The target is a cyclin-dependent kinase regulatory subunit from the fungal group Pezizomycotina. The site, approached here by a nanobody, consists mostly of strands and adjoining loops that mix aromatic, aliphatic and charged side chains.

Target sequence: MEKTSARQRRPRLLTDKERDRLEEFVDLIHYSDRYSDKQYEYRHVMLPKQMLKQIPKDYFDTETGTLKILHEEEWRGLGITQSLGWQHYEIHAPEPHILLFKRPKNFQTNAQ

Starting nanobody: EVQLLESGGGEVQPGGSLRLSCAASGFTVSDAFMSWYRQAPGKQREWVSIIFPGGSTLYAESVKGRFTISRDNAKNTLYLQMSSLRAEDTAVYYCARMPFTSNPDRGGGHTYWGQGTLVTVKP

Backbone model:
Amino acid sequence: MEKTSARQRRPRLLTDKERDRLEEFVDLIHYSDRYSDKQYEYRHVMLPKQMLKQIPKDYFDTETGTLKILHEEEWRGLGITQSLGWQHYEIHAPEPHILLFKRPKNFQTNAQ
Amino acid sequence: EVQLLESGGGEVQPGGSLRLSCAASGFTVSDAFMSWYRQAPGKQREWVSIIFPGGSTLYAESVKGRFTISRDNAKNTLYLQMSSLRAEDTAVYYCARMPFTSNPDRGGGHTYWGQGTLVTVKP
């Protein structure tokens, strides 16, 4: 009964030139505090709006104009630096520069 | 020093409306990630809404379409307009300044909280 997820596509890694163009924005990326429900922790990550112009077009969904759901390798390549386990799970269409992340609530506690 | 002073709570009938206010001092609200949280009796504190420095907003699914976060930059004040209130919205509501960091692995950013304002929706 399992359908393939939207993440069936191969990660598209940045070229060195693309990474160089994005480097100036890394210190301008902002991270919200975490919040949770019964199953997940959540976090918002805000990219500078001008950064979107430098992100390769194939990172965007052509029908909506928003970012695709990104693989971990892809959003880390943009310069997002957060701990393990976070998953880009939803697009905030009104503000496409805001990425929505979630992580299982007990992610680290199972190692105890 | 950072201070957050909440007001506007009270009792209301189901379907009613209230506007909560949060007067801020010690920082500029438009430069911060400002949010509302709530805590119902016997429950953990839960996030309600956030307004980002650029002015965009997000809402918890349980309040979408009924609550509106806003700010008045001239008064340095955050608002939560609540409408179509239900019994399950009964809680102490907290204004918060969320930590603003470029390095999420650093400790040291602290959420600043107001004292809370009680909203009671009568059955």

Residues are numbered sequentially along each chain, not by an antibody scheme. All structures and outcomes are computed, and none is measured. Each mutant is built on and compared with the working design, the best so far, and its changes are kept only where stated.

## M98->H and S102->F

With M98->H and S102->F in CDR3, predicted affinity falls. Beforehand, M98 rests against target S32 and D33, while S102 only grazes the site. The mutant cannot be placed reliably, so contacts cannot show which change is responsible.

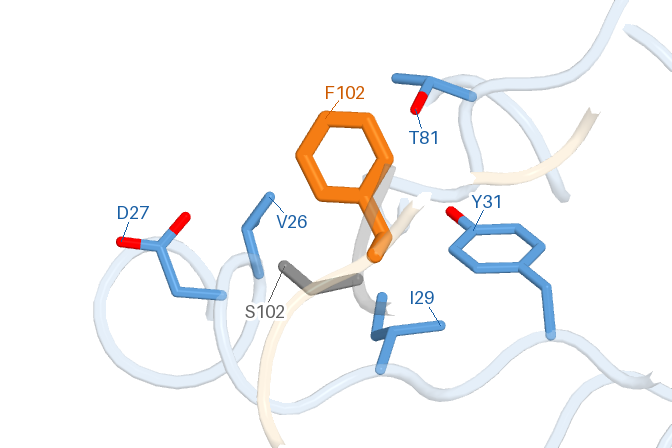
S102->F near target D27, I29 and Y31, with the old side chain gray, the new one orange and target residues blue. Dashes in these pictures mark polar contacts in a single prediction; only those that persist from model to model count as bonds in the text.

## P99->D

The CDR3 change P99->D comes out ahead in the prediction and is kept. Proline lies against target D33, whereas aspartate only brushes it. The benefit may be indirect: without the rigid proline, the framework gains hydrogen bonds from Q44 and the W47 backbone to target K105 and S36, and binder Y37 meets target Y35.

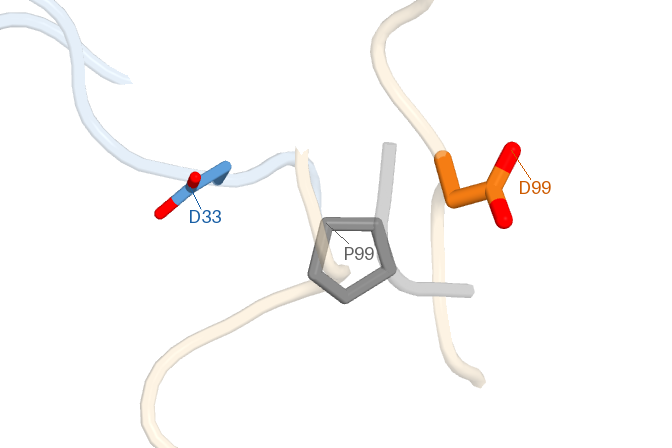
P99->D beside target D33.

## S56->R

S56->R in CDR2 leaves predicted affinity about level. Serine hydrogen-bonds to target H92 and E95, while arginine forms salt bridges with target E90 and E95. Losses elsewhere, including the contact of binder F33 with target M46, may offset the charge pairing.

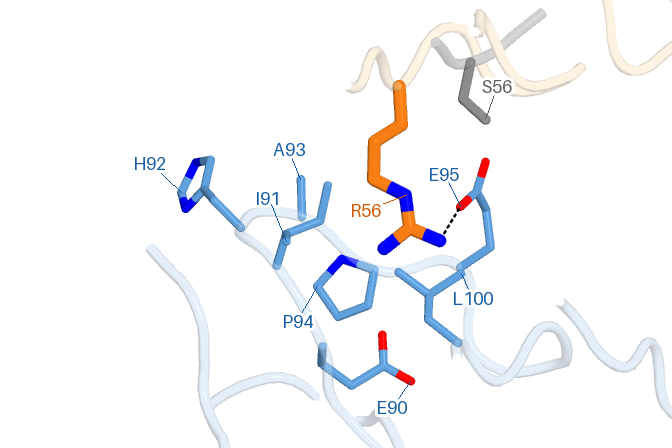
S56->R among target E90, H92, P94 and E95.

## S56->K

A different positive residue, S56->K, also ties in the prediction. Lysine keeps the contact with target P94 but gives up the serine's hydrogen bonds. A new salt bridge between framework E46 and target K38 may compensate.

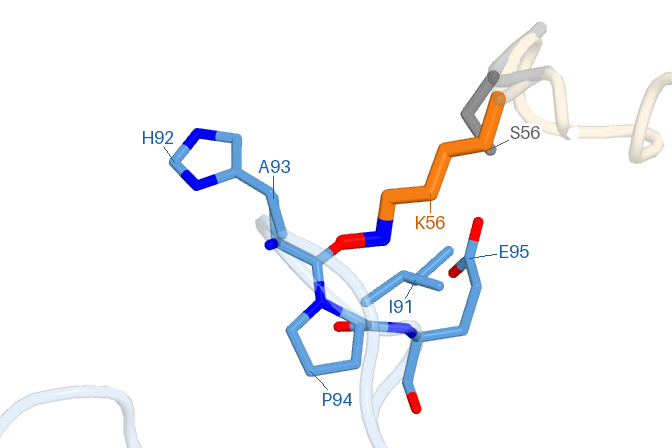
S56->K near target H92, P94 and E95, with the old binder overlaid on the new pose.

## T101->S and S102->L

Together, T101->S and S102->L in CDR3 make little predicted difference. Position 101 keeps its backbone hydrogen bond to target Y31 without threonine's methyl group. Leucine reaches target L28 as well as H30, but binder T111 loses its bond to target D33.

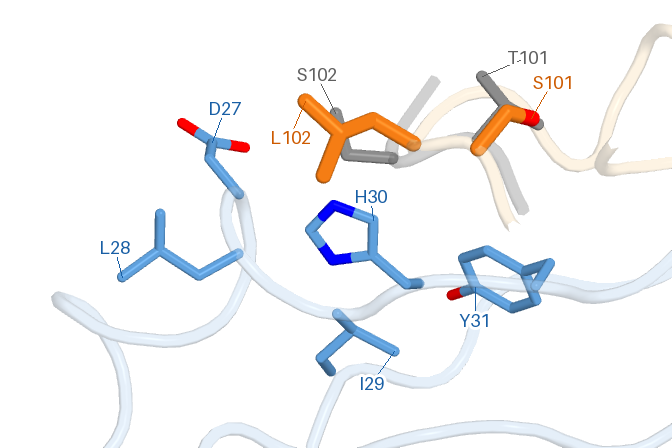
T101->S and S102->L along target D27 to Y31.

## T111->V

Predicted affinity falls with T111->V in CDR3. Valine matches threonine in size but lacks the hydroxyl that hydrogen-bonds to target D33, a likely cause. The framework contacts gained with P99->D also disappear.

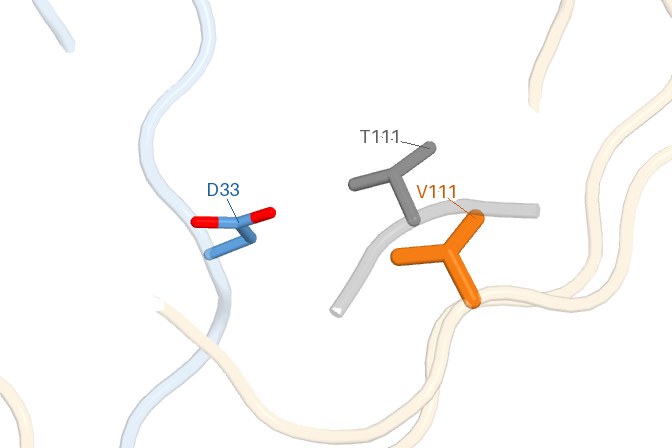
T111->V beside target D33.

## G54->Y and G109->K

The mutant carrying G54->Y in CDR2 and G109->K in CDR3 comes out behind in the prediction. Tyrosine covers target P94 and E95, where glycine makes little contact, but position 109 loses its backbone bond to target Y31. Nearby CDR3 contacts go too, suggesting a disturbed loop, though neither change is tested alone.

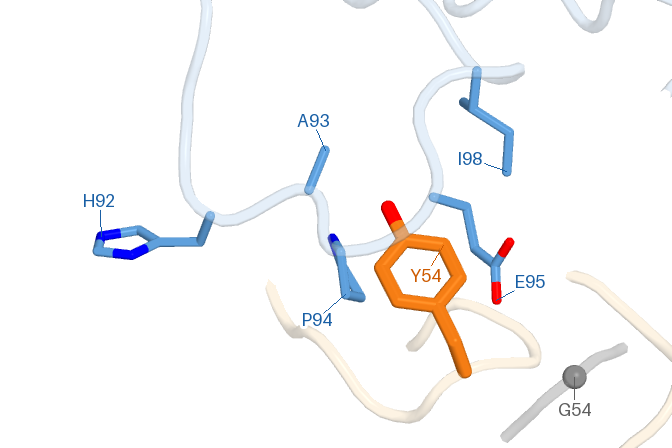
G54->Y near target P94 and E95.

## S102->K

S102->K in CDR3 hardly moves predicted affinity. Lysine retains the contact with target H30 and reaches the acidic D27, but forms no salt bridge.

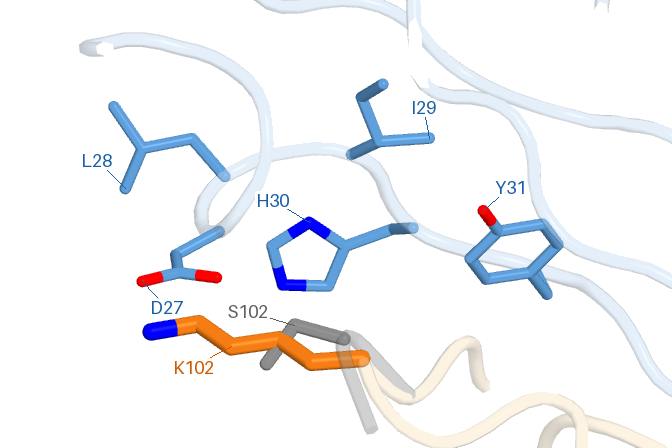
S102->K near target D27 and H30.

## T57->E

The prediction is similarly flat for T57->E in CDR2. Both side chains only skim target H92, so the added charge probably has little to act on.

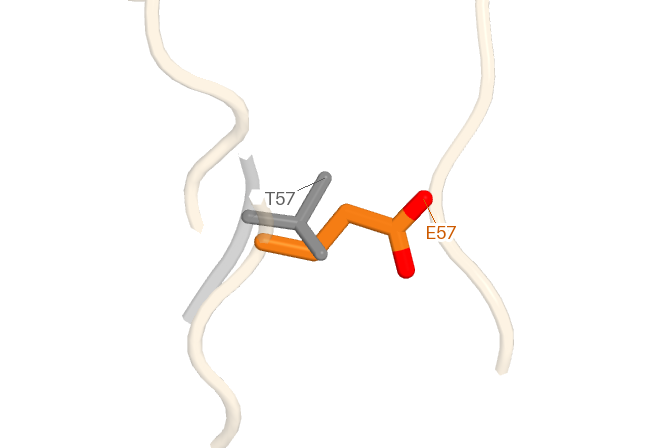
T57->E, with no target residue close enough to draw.

## F33->R and L58->I

Combining F33->R in CDR1 with L58->I in CDR2 makes predicted affinity fall sharply. In the working design, F33 lies on target M46 and I98, and L58 on target H92 and L100. A charge facing that nonpolar patch is a plausible cause, but the mutant yields no dependable structure to confirm it.

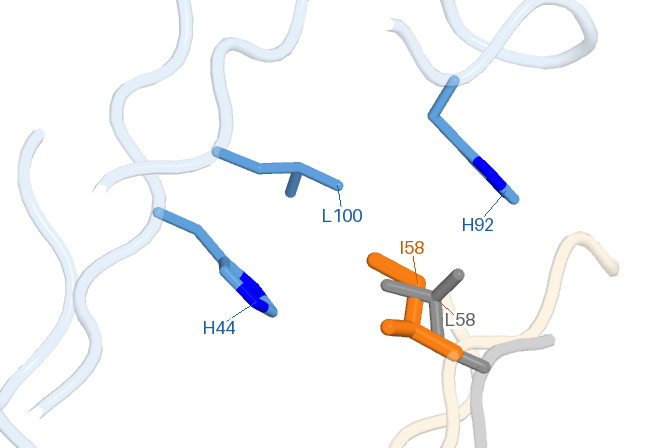
L58->I near target H44, H92 and L100.

## P104->L

P104->L in CDR3 draws level in the prediction. Proline touches target T81 and leucine instead touches Y31 and Q82, apparently an even exchange.

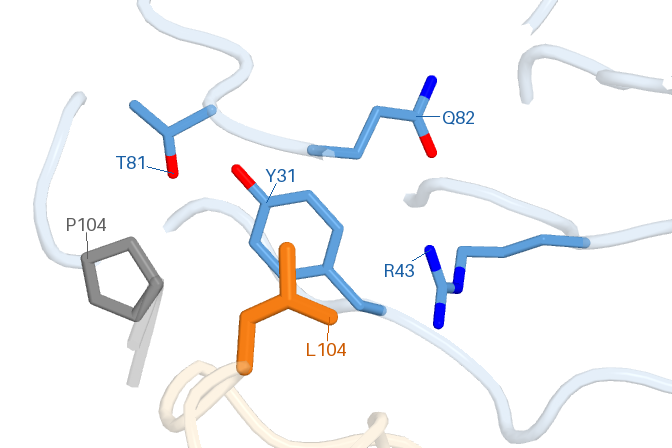
P104->L among target Y31, R43, T81 and Q82.

## F33->Y and G108->T

With F33->Y in CDR1 and G108->T in CDR3, the mutant comes out behind in the prediction. Its placement is uncertain, so explanations are tentative. The tyrosine hydroxyl may suit target M46 and I98 poorly, or threonine may crowd a spot where glycine just skirts target Y31 to D33.

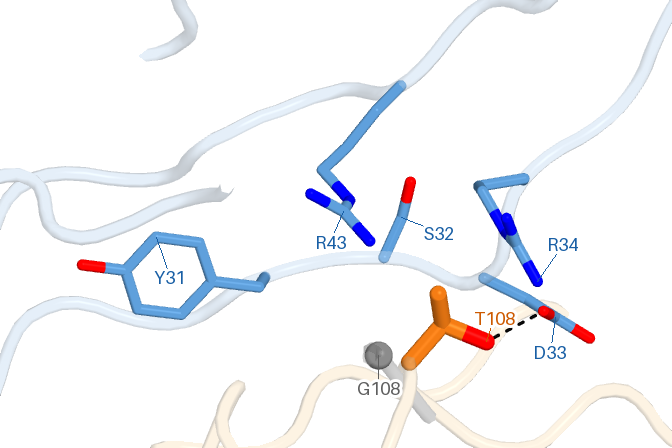
G108->T near target Y31, S32, D33 and R43.

## G109->S and T111->I

Predicted affinity falls when CDR3 takes G109->S and T111->I. Position 109 loses its backbone bond to target Y31, and isoleucine touches target D33 without replacing threonine's hydrogen bond. Both losses echo earlier mutants, and either could contribute.

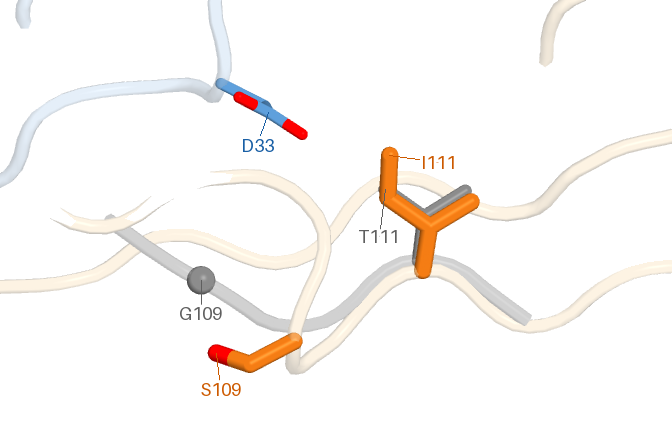
G109->S and T111->I with target D33, the old binder overlaid on the new pose.

## I50->D

I50->D in CDR2 comes out behind in the prediction. Aspartate replaces packing against target H44 with a hydrogen bond, while binder F33 and F52 lose contact with target M46 and H44, respectively. The bond probably does not repay placing a charge among nonpolar neighbours.

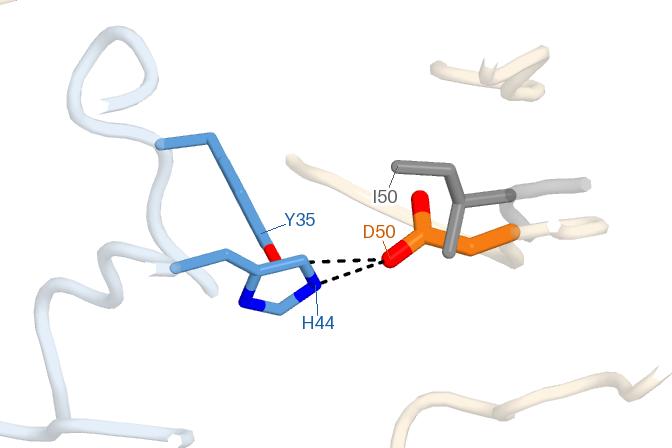
I50->D beside target Y35 and H44.

## F52->T and D99->S

F52->T in CDR2 with D99->S in CDR3 leaves predicted affinity essentially unchanged. The ring's broad contact with target H44, H92, E95 and I98 gives way to a hydrogen bond with E95. Binder S99 gains a backbone bond to target D33, and these bonds may balance the lost packing.

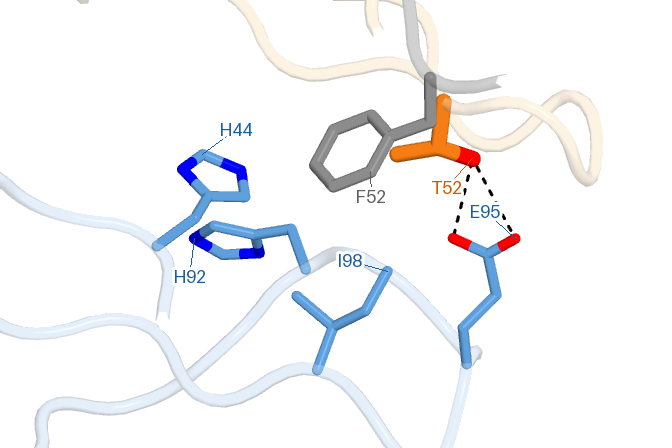
F52->T among target H44, H92, E95 and I98.

## F100->L and G107->A

Predicted affinity rises with F100->L and G107->A in CDR3, and both enter the working design. Leucine keeps the ring's contacts except target H44, which binder F33 and M98 now reach. Position 107 loses its backbone bond to target R43, while framework E46 pairs with target K38. A smaller residue at 100 may let its neighbours settle, but the two changes are not separated.

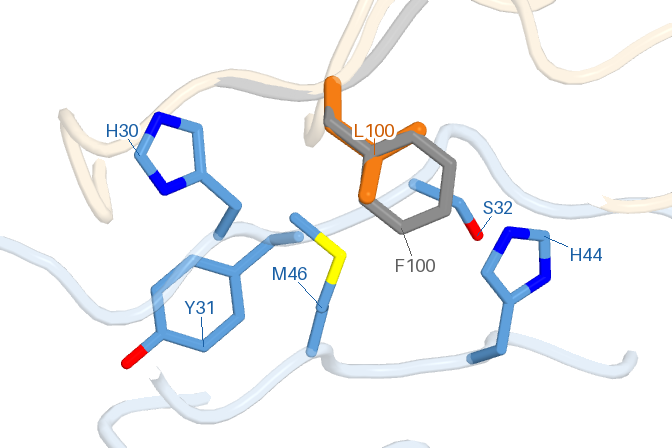
F100->L near target H30, H44 and M46.

## L100->V and T101->S

The CDR3 pair L100->V and T101->S comes out ahead in the prediction and is carried forward. Valine leaves target H30 and Y31 but stays on M46, and serine preserves the backbone bond to Y31. The loop seems to reseat: binder D99 and P104 gain backbone bonds to target D33 and R43, although G109 loses its own to target Y31. Neither change can be credited alone.

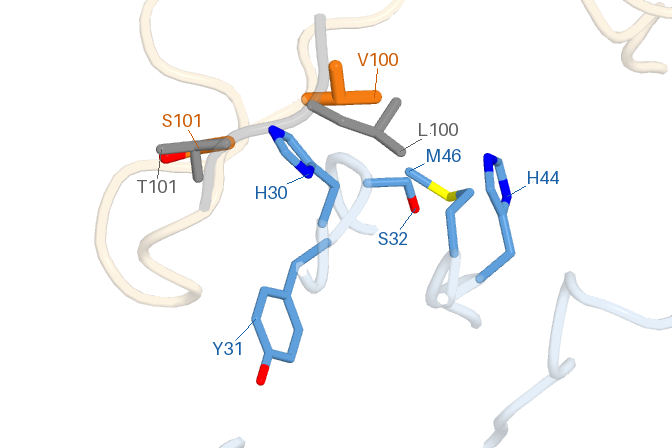
L100->V and T101->S near target H30, Y31, S32 and M46.

## L58->I

With L58->I alone in CDR2, predicted affinity rises, and the change is kept. Isoleucine holds the contact with target L100 and adds Y35, perhaps because its branching fits better. Binder I50 and F52 also regain target H44 and H92. This points to F33->R as the cause of the earlier sharp fall, although CDR3 has since changed.

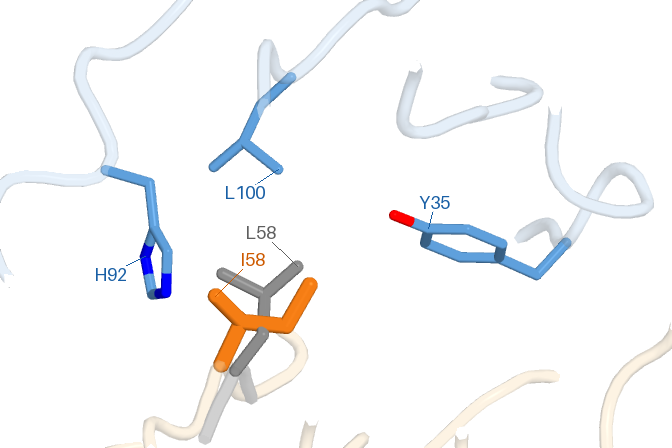
L58->I among target Y35, H92 and L100.

## What the target wants

The best design overall carries L58->I, P99->D, F100->V, T101->S and G107->A. It comes out far ahead of the start in the prediction, with a confidently modelled interface.

Final nanobody: EVQLLESGGGEVQPGGSLRLSCAASGFTVSDAFMSWYRQAPGKQREWVSIIFPGGSTIYAESVKGRFTISRDNAKNTLYLQMSSLRAEDTAVYYCARMDVSSNPDRAGGHTYWGQGTLVTVKP

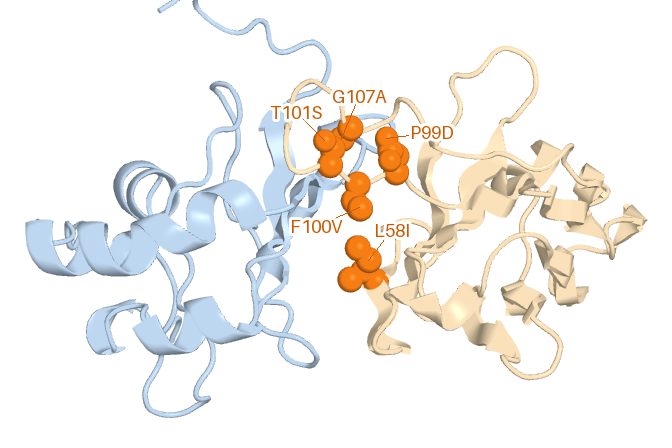
The final complex, with the target pale blue, the binder pale orange and changed side chains as orange spheres.

The predictions favor a nonpolar centre, with binder F33, I50, F52, I58 and M98 covering target Y35, H44, M46, I98 and L100, and a modest aliphatic residue at binder position 100. The framework extends this surface through Y37 and W47 on target Y35, and through polar links from Q44 and E46 to target K105 and K38.

In CDR3, they favor backbone bonds from positions 99 and 101 to target D33 and Y31, aspartate over proline at 99, and a hydroxyl at 111 for target D33. Binder positions 56, 57, 102 and 104 tolerate changes without predicted gain, and 52 accepts threonine alongside D99->S.

The predictions argue against aspartate at binder position 50 and a nonpolar residue at 111. Less certainly, since the evidence comes from paired changes, they also disfavor replacing binder F33, M98 or the glycines at 54, 108 and 109.